User: How can an antibody grip a surface crowded with charged side chains that water already solvates well? The target is the CS domain of human calcyclin-binding protein.

Target sequence: VKISNYGWDQSDKFVKIYITLTGVHQVPTENVQVHFTERSFDLLVKNLNGKSYSMIVNNLLKPISVEGSSKKVKTDTVLILCRKKVENTRWDYLT

Starting Fv: VH: QVQLVQSGAEVKKPGASVKVSCKASGYTFTSYDIHWVRQAPGQGLEWMGYIEPREGETKYNEKFKGKATMTSDTSASTAYMELSSLRSDDTAVYYCARDRGYDDEFDYWGQGTTVTVSS VL: DIVMTQSPSTLSASVGDRVTITCKASQSIGYNLAWYQQKPGKAPKLLISDASSPESGVPSRFSGSGSGTEFTLTISSLQPDDFATYFCQQAQRSPLTFGQGTKLEIK

Structure prediction before any mutation:
């Protein structure tokens, strides 16, 4: 299932993607998988109420640090933290 | 268990220097930035800057440039902050804090180091 | 610099009360807002990240809301352990800045 319920925000250091997935905090950690490149991320959430959900962003506006990027699973939310390669650079758009 | 343990209280005279240590344990030291925050007696919290231990990169609040120097020793899993040319208004509790996930929100804090500057 | 203004500065309340603390930013910070609890002689403790996300182990009576310039921390039913000073902190832009604090006192 393609994920469509998300928002994004930014700070000096990060582009932050807030992905709403009801119940995601209750799935096993290994079922929430993220992969980063310098211009992309992909998220796969396996077996959330019998369905798998994905979000792939292949054309981030600006480069990110793969090593400094991460995800966090919160109540009903996956937060993707993309560390800006060049800090203090405003992103006017996500892609 | 994540823990940040700071060096003990210091009493200094104006013009002296002090170096506060912050030893990290329970996590991979080089994977998280260490920030320094001060709290003057009866006052709120004031961000001083951070160090990224992997590369040694620092960023300072402009207010503390020239006053504070942040360093780290990755082999000892320890961050340091040195304050120079101490004045009485440098009297405060100084905390080290771990950046939760590089998002400038601090999930673990040291116990604080009281630095008292008096003539 | 982004100025964070908390209200009230001091709040007196009884066990069982619902309390609300407000934090205002001088310019938009999106969701880049944390709440901390600090007890006397202790370091701050992170309660709420990203405006509304409780940290692990934080009791469910604590909740955060807001975005942009106005944020609230709510304690739905005050417990004896909750008497402390509360700080908000913006993470949008350097220098990182804290609100002046709200001291929550037992009535």

Model: It has to repay the cost of displacing that water through well-placed polar partners and close packing. All structures and outcomes here are computed, and none rests on a binding measurement. Numbering is sequential along each chain, with binder residues marked VH or VL.

User: The first candidate combines VH R100E with VL N32L and R93H. What happens?

Model: The starting Fv has no reliable placement on the target, so these CDR-H3, L1 and L3 residues have no assignable partners. Predicted affinity holds about level, and the placement stays uncertain. The starting design remains the current lead.

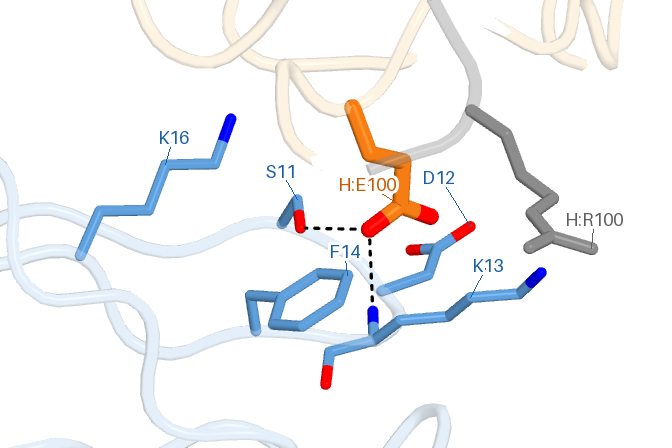
VH R100E is shown with the old binder overlaid on the new pose, the old side chain gray, the new one orange, and target residues including D12, K13 and K16 blue. Here and below, any dashes link polar atoms that lie close in one sampled model; some don't hold up in repeat predictions, and the text doesn't count them.

User: What about VH D99W and G101Q with VL Y31K?

Model: The original residues, in CDR-H3 and L1, have no defined contacts. Predicted affinity falls, and no dependable interface emerges to explain why.

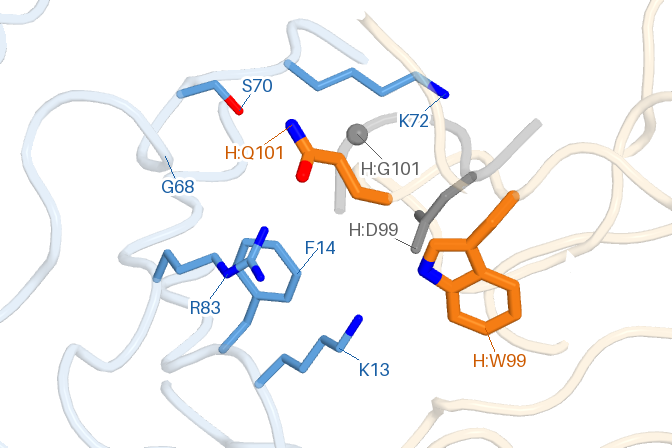
VH D99W and G101Q appear with target K13, F14, K72 and R83.

User: And VH G101F with VL N32I and D50M?

Model: These replace a CDR-H3 glycine and polar residues in L1 and L2, all with unknown partners. The set is expected to hurt. The added hydrophobic surface does not settle the Fv into position.

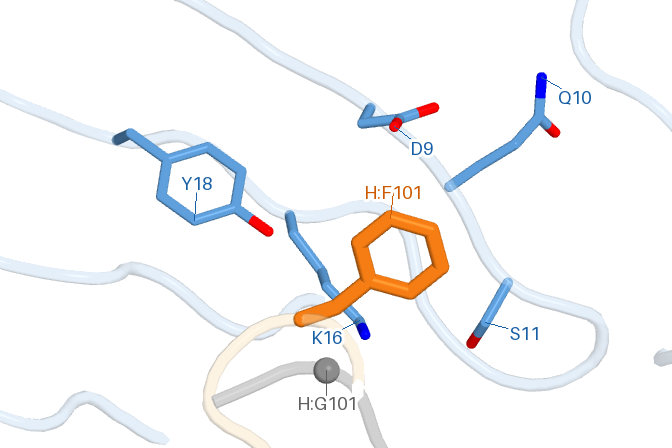
VH G101F is overlaid near target D9, K16 and Y18.

User: How do VL S49Y and S53Q fare?

Model: Neither serine, one in the framework and one in CDR-L2, has an established contact. With the larger side chains, predicted affinity falls, and the binding geometry remains unresolved.

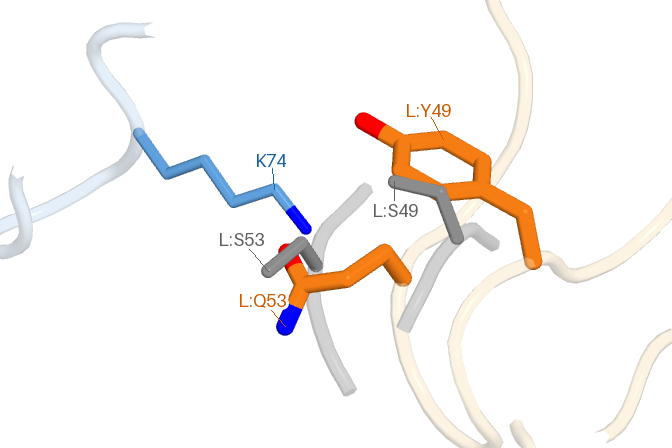
VL S49Y and S53Q are shown with target K74.

User: What follows from VH Y50Q and K59T with VL S94H?

Model: What these CDR-H2 and L3 residues originally touch is unclear. Little change in affinity is expected, and the new residues cannot be placed either.

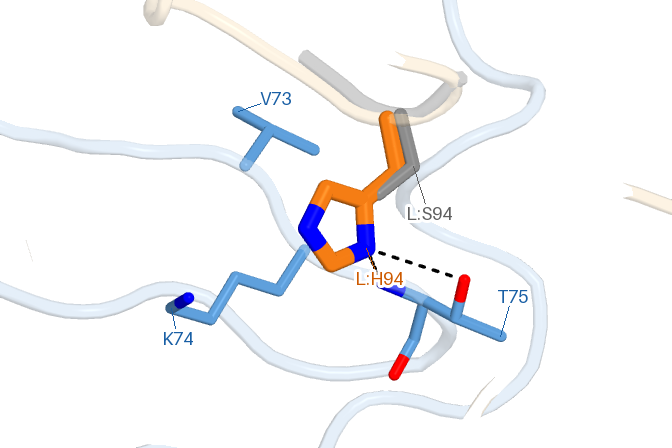
VL S94H is overlaid near target V73, K74 and T75.

User: Suppose VL takes Y31E and A91Y?

Model: This puts an acid in CDR-L1 and a ring in L3, at positions without known partners. Predicted affinity stays about the same, with the orientation still in doubt.

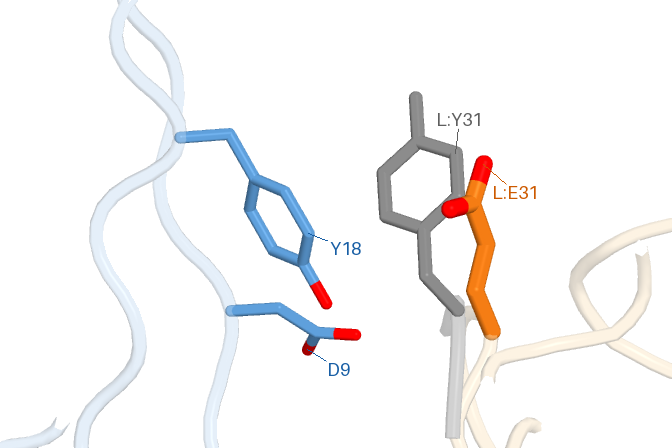
VL Y31E appears with target D9 and Y18.

User: What about VH Y102T and E105T with VL Y31H?

Model: Two tyrosines and an acid leave CDR-H3 and L1, none with a defined contact. The combination is expected neither to help nor to hurt, and it yields no trustworthy complex.

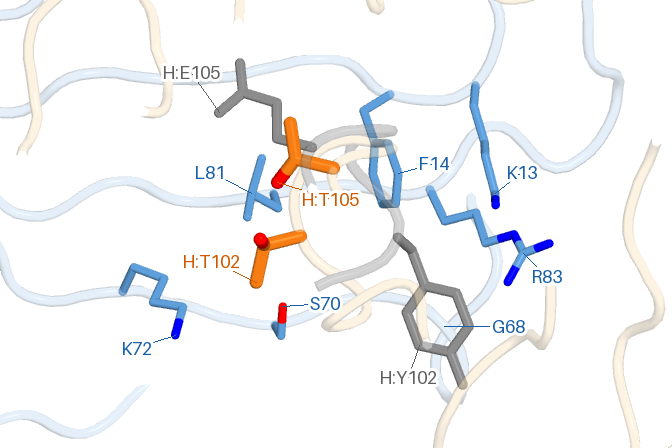
VH Y102T and E105T are shown with target F14, K72, L81 and R83.

User: And VH R100E together with G101Y?

Model: These CDR-H3 neighbours also lack assigned partners. Reversing the charge and adding a ring leaves predicted affinity roughly unchanged and the placement unsettled.

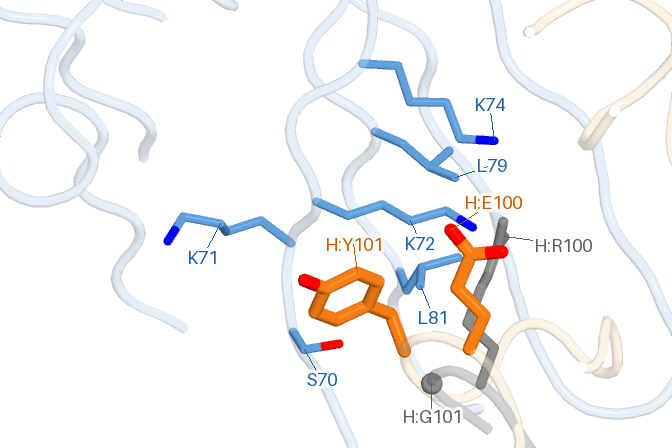
VH R100E and G101Y appear with target K72, K74, L79 and L81.

User: What does VH G101Y do alone?

Model: The glycine's contacts are unknown, and predicted affinity again holds level, without a clear pose. Comparing the two candidates suggests that VH R100E matters little in this background.

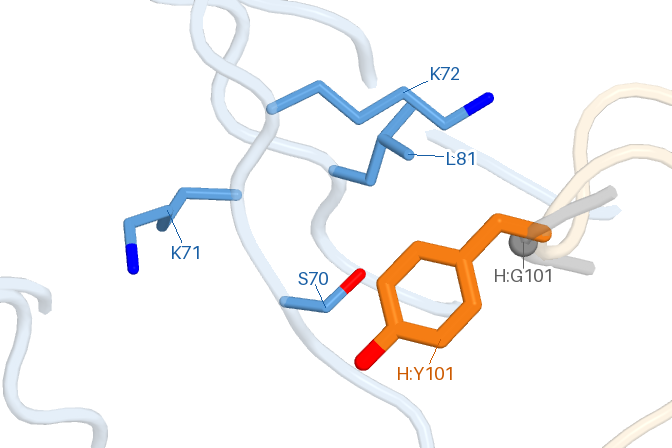
VH G101Y is shown with target S70, K71, K72 and L81.

User: How about VH D104E with VL Y31F?

Model: These lengthen a CDR-H3 acid and remove an L1 hydroxyl, neither with an identifiable partner. Expected affinity hardly moves, and the interface stays undefined.

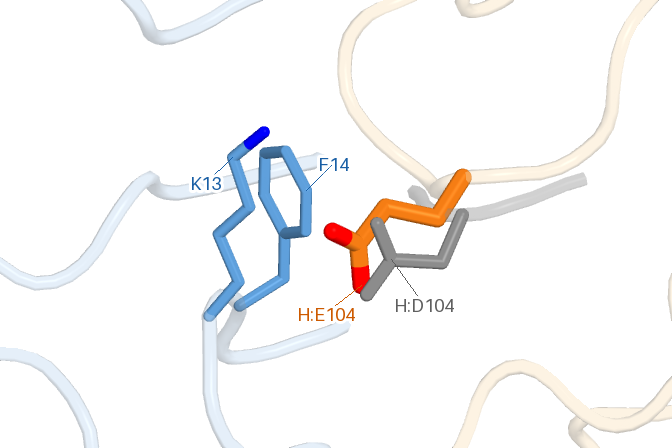
VH D104E appears with target K13 and F14.

User: What happens with VH D33Q and K59E plus VL A91Q?

Model: No contacts can be assigned to the original CDR-H1, H2 and L3 residues. The replacements are predicted to be about neutral, and redistributing charge this way brings no firm placement.

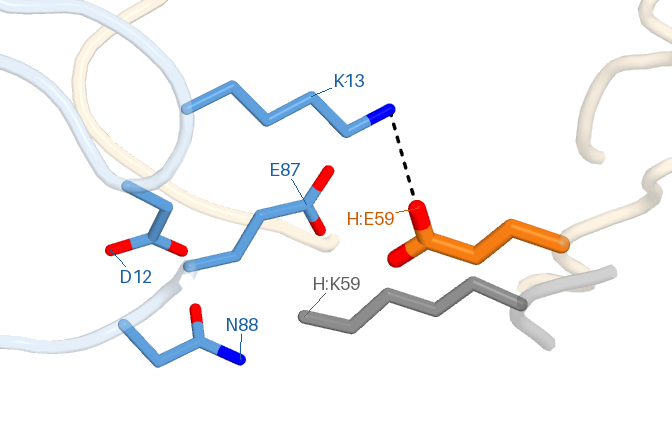
VH K59E is shown with target D12, K13, E87 and N88.

User: And VL Y31F by itself?

Model: The tyrosine has no known partner at this stage. Predicted affinity falls slightly. Its hydroxyl may be useful, but the geometry is too uncertain to say, and no loss shows when VH D104E accompanies the replacement. The starting design is still the current lead.

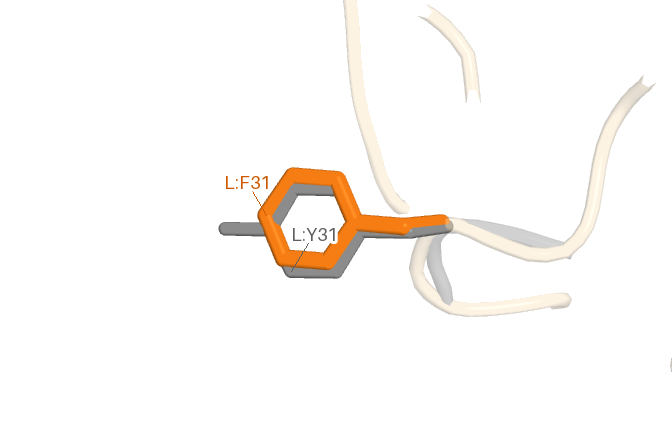
VL Y31F is overlaid on the new pose, with no target residue near enough to draw.

User: What about VL S49W?

Model: This framework serine borders CDR-L2 and has no established contact. Predicted affinity rises sharply, making this candidate the current lead. The Fv now adopts a well-defined pose, with VL W49 resting against target K72. The broad indole probably covers the hydrocarbon stretch of that lysine, which offers packing surface despite its charged tip. Tyrosine here, paired with VL S53Q, is expected to hurt, so either the smaller ring is inadequate or its companion masks a benefit.

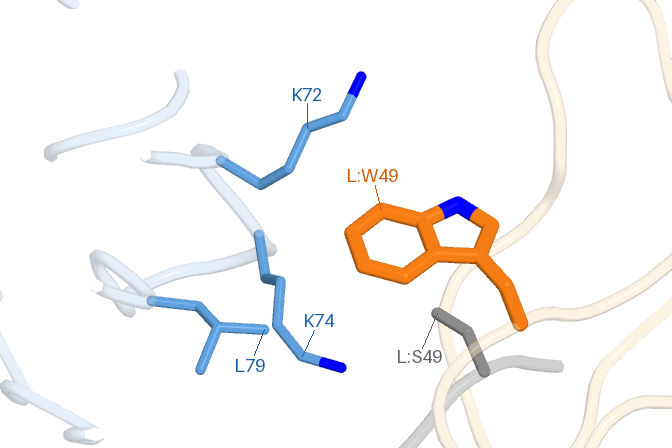
VL S49W appears with target K72, K74 and L79.

User: On that background, what do VH G101L and VL Q92V do?

Model: VH G101 grazes target F14 and G68, while VL Q92, in CDR-L3, shares a backbone-to-backbone hydrogen bond with target D12. Predicted affinity falls steeply, so neither replacement is kept. The defined pose is lost too. Leucine may crowd the target or restrict a loop shape that glycine allows, or branched valine may disturb the backbone bond. Their effects cannot be separated.

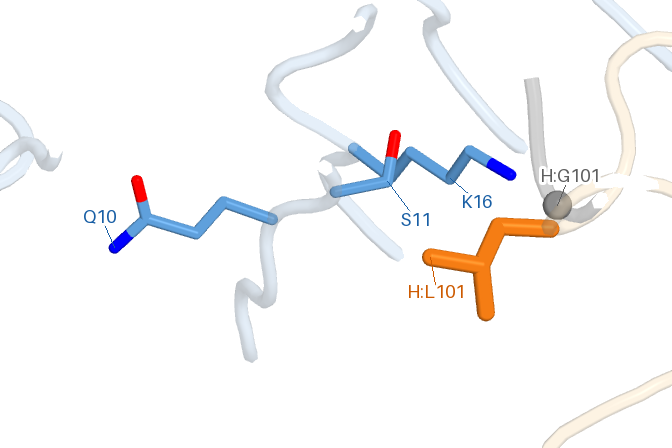
VH G101L is overlaid near target Q10, S11 and K16.

User: And VL Q92K?

Model: The glutamine contacts target D12 through its backbone. Predicted affinity is about unchanged, and the current lead stands. Lysine keeps that bond, forms a salt bridge with target D9 and hydrogen-bonds to the backbone of target Q10. VH Y102 also gains packing against target L79, and VH D103 against target K16. The cost of desolvating and ordering a flexible lysine may cancel these gains.

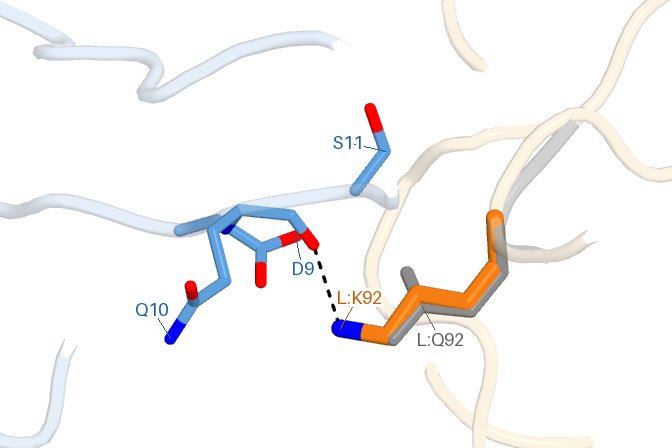
VL Q92K is shown with target D9, Q10 and S11.

User: What comes of VH D33E and Y102T with VL Q92A?

Model: VH D33 forms salt bridges with target K13 and R83, VH Y102 lies against target K72 and L81, and VL Q92 has its backbone bond to target D12. Predicted affinity rises greatly, and this becomes the current lead.

Each new residue keeps its predecessor's partners. Elsewhere, VL W49 now reaches target L79 and VH D103 packs against target K16, while VH D99 loses a salt bridge to target K13. The smaller threonine and alanine may let the surfaces fit more closely while the longer glutamate preserves its charge pairs. The contacts do not fully explain so large a gain, and no single replacement can take the credit.

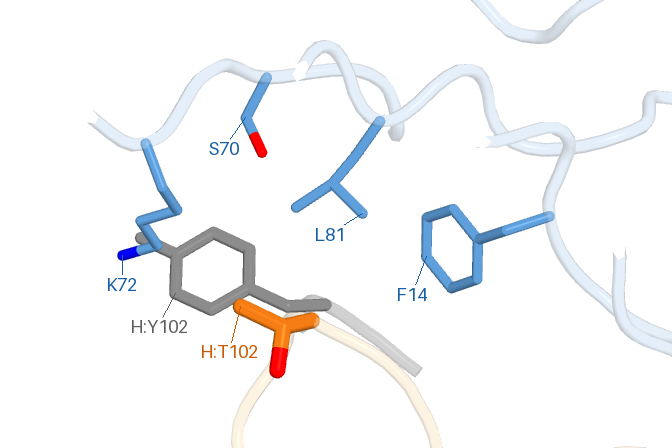
VH Y102T appears with target F14, S70, K72 and L81.

User: How do VH E57K and D99N fare?

Model: Neither acid, in CDR-H2 and H3 respectively, holds a steady target contact in the current lead. The pair is expected to help slightly, and both are carried forward. VH K57 forms a salt bridge with target E87, and VH N99 just brushes target K13. The new charge pair may contribute, as may neutralizing an unpartnered acid.

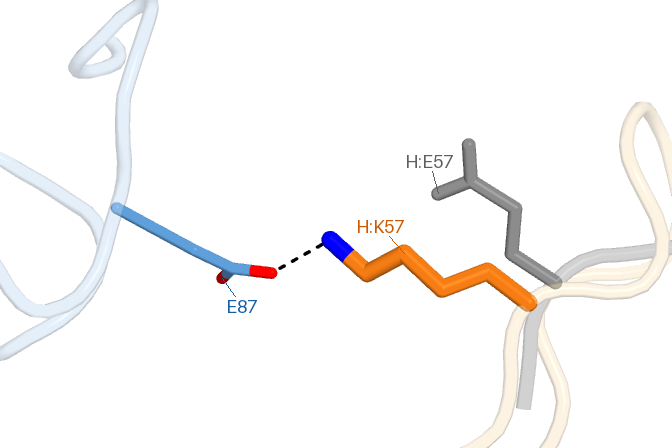
VH E57K is shown with target E87.

User: What about VH R54K?

Model: This CDR-H2 arginine makes only glancing contact with target E67. Predicted affinity holds level, so the replacement is not kept. Lysine forms a salt bridge with target E67, but VL N32 loses its hydrogen bond to target D9, perhaps an even trade.

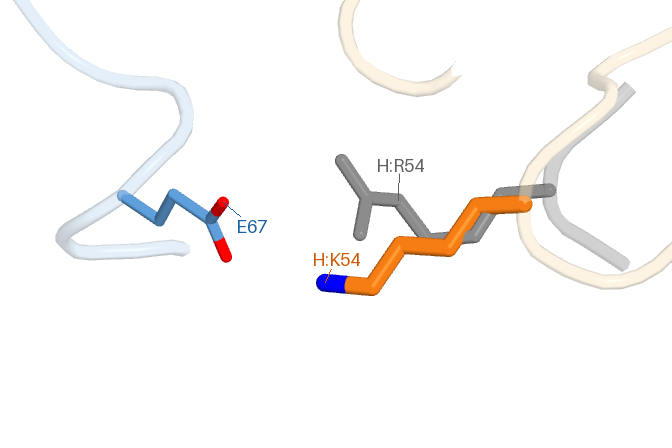
VH R54K appears with target E67.

User: Which design is best overall?

Model: It is the one carrying VH D33E, E57K, D99N and Y102T with VL S49W and Q92A. Its predicted affinity is far above that of the start, and its modelled interface is well defined.

Final Fv: VH: QVQLVQSGAEVKKPGASVKVSCKASGYTFTSYEIHWVRQAPGQGLEWMGYIEPREGKTKYNEKFKGKATMTSDTSASTAYMELSSLRSDDTAVYYCARNRGTDDEFDYWGQGTTVTVSS VL: DIVMTQSPSTLSASVGDRVTITCKASQSIGYNLAWYQQKPGKAPKLLIWDASSPESGVPSRFSGSGSGTEFTLTISSLQPDDFATYFCQQAARSPLTFGQGTKLEIK

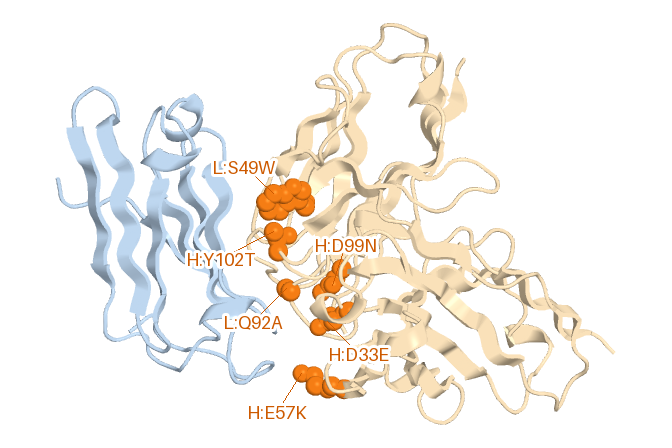
The whole final complex shows the target in pale blue and the binder in pale orange, with side chains that differ from the start as orange spheres.

User: What does this target want from a binder?

Model: The predictions favor tryptophan at VL 49, against target K72 and L79, which is the only large gain traced to a single replacement. Compact VH T102 packs nearby against target K72 and L81.

They also favor acids facing the target's basic residues: VH E33 with K13 and R83, VH D104 with K13, VH D103 with K16, and VL D50 with K16 and K74. Target E87 takes a positive charge from VH K57 and a hydrogen bond from VH Y50. VL Y31 lays its ring against target Y18, polar VL N32 bonds to target D9, Q10 and K16, and the backbones of VL A92 and S94 hold target D12, so alanine suffices at VL 92. Many of these roles are inferred from the modelled contacts alone.

The predictions argue against combining a bulky residue at VH 101 with valine at VL 92, and against assuming that an extra salt bridge adds affinity. VH R100 and VL R93 remain near like charges, target K72 and R90 respectively, but replacing them is untested in a well-defined complex.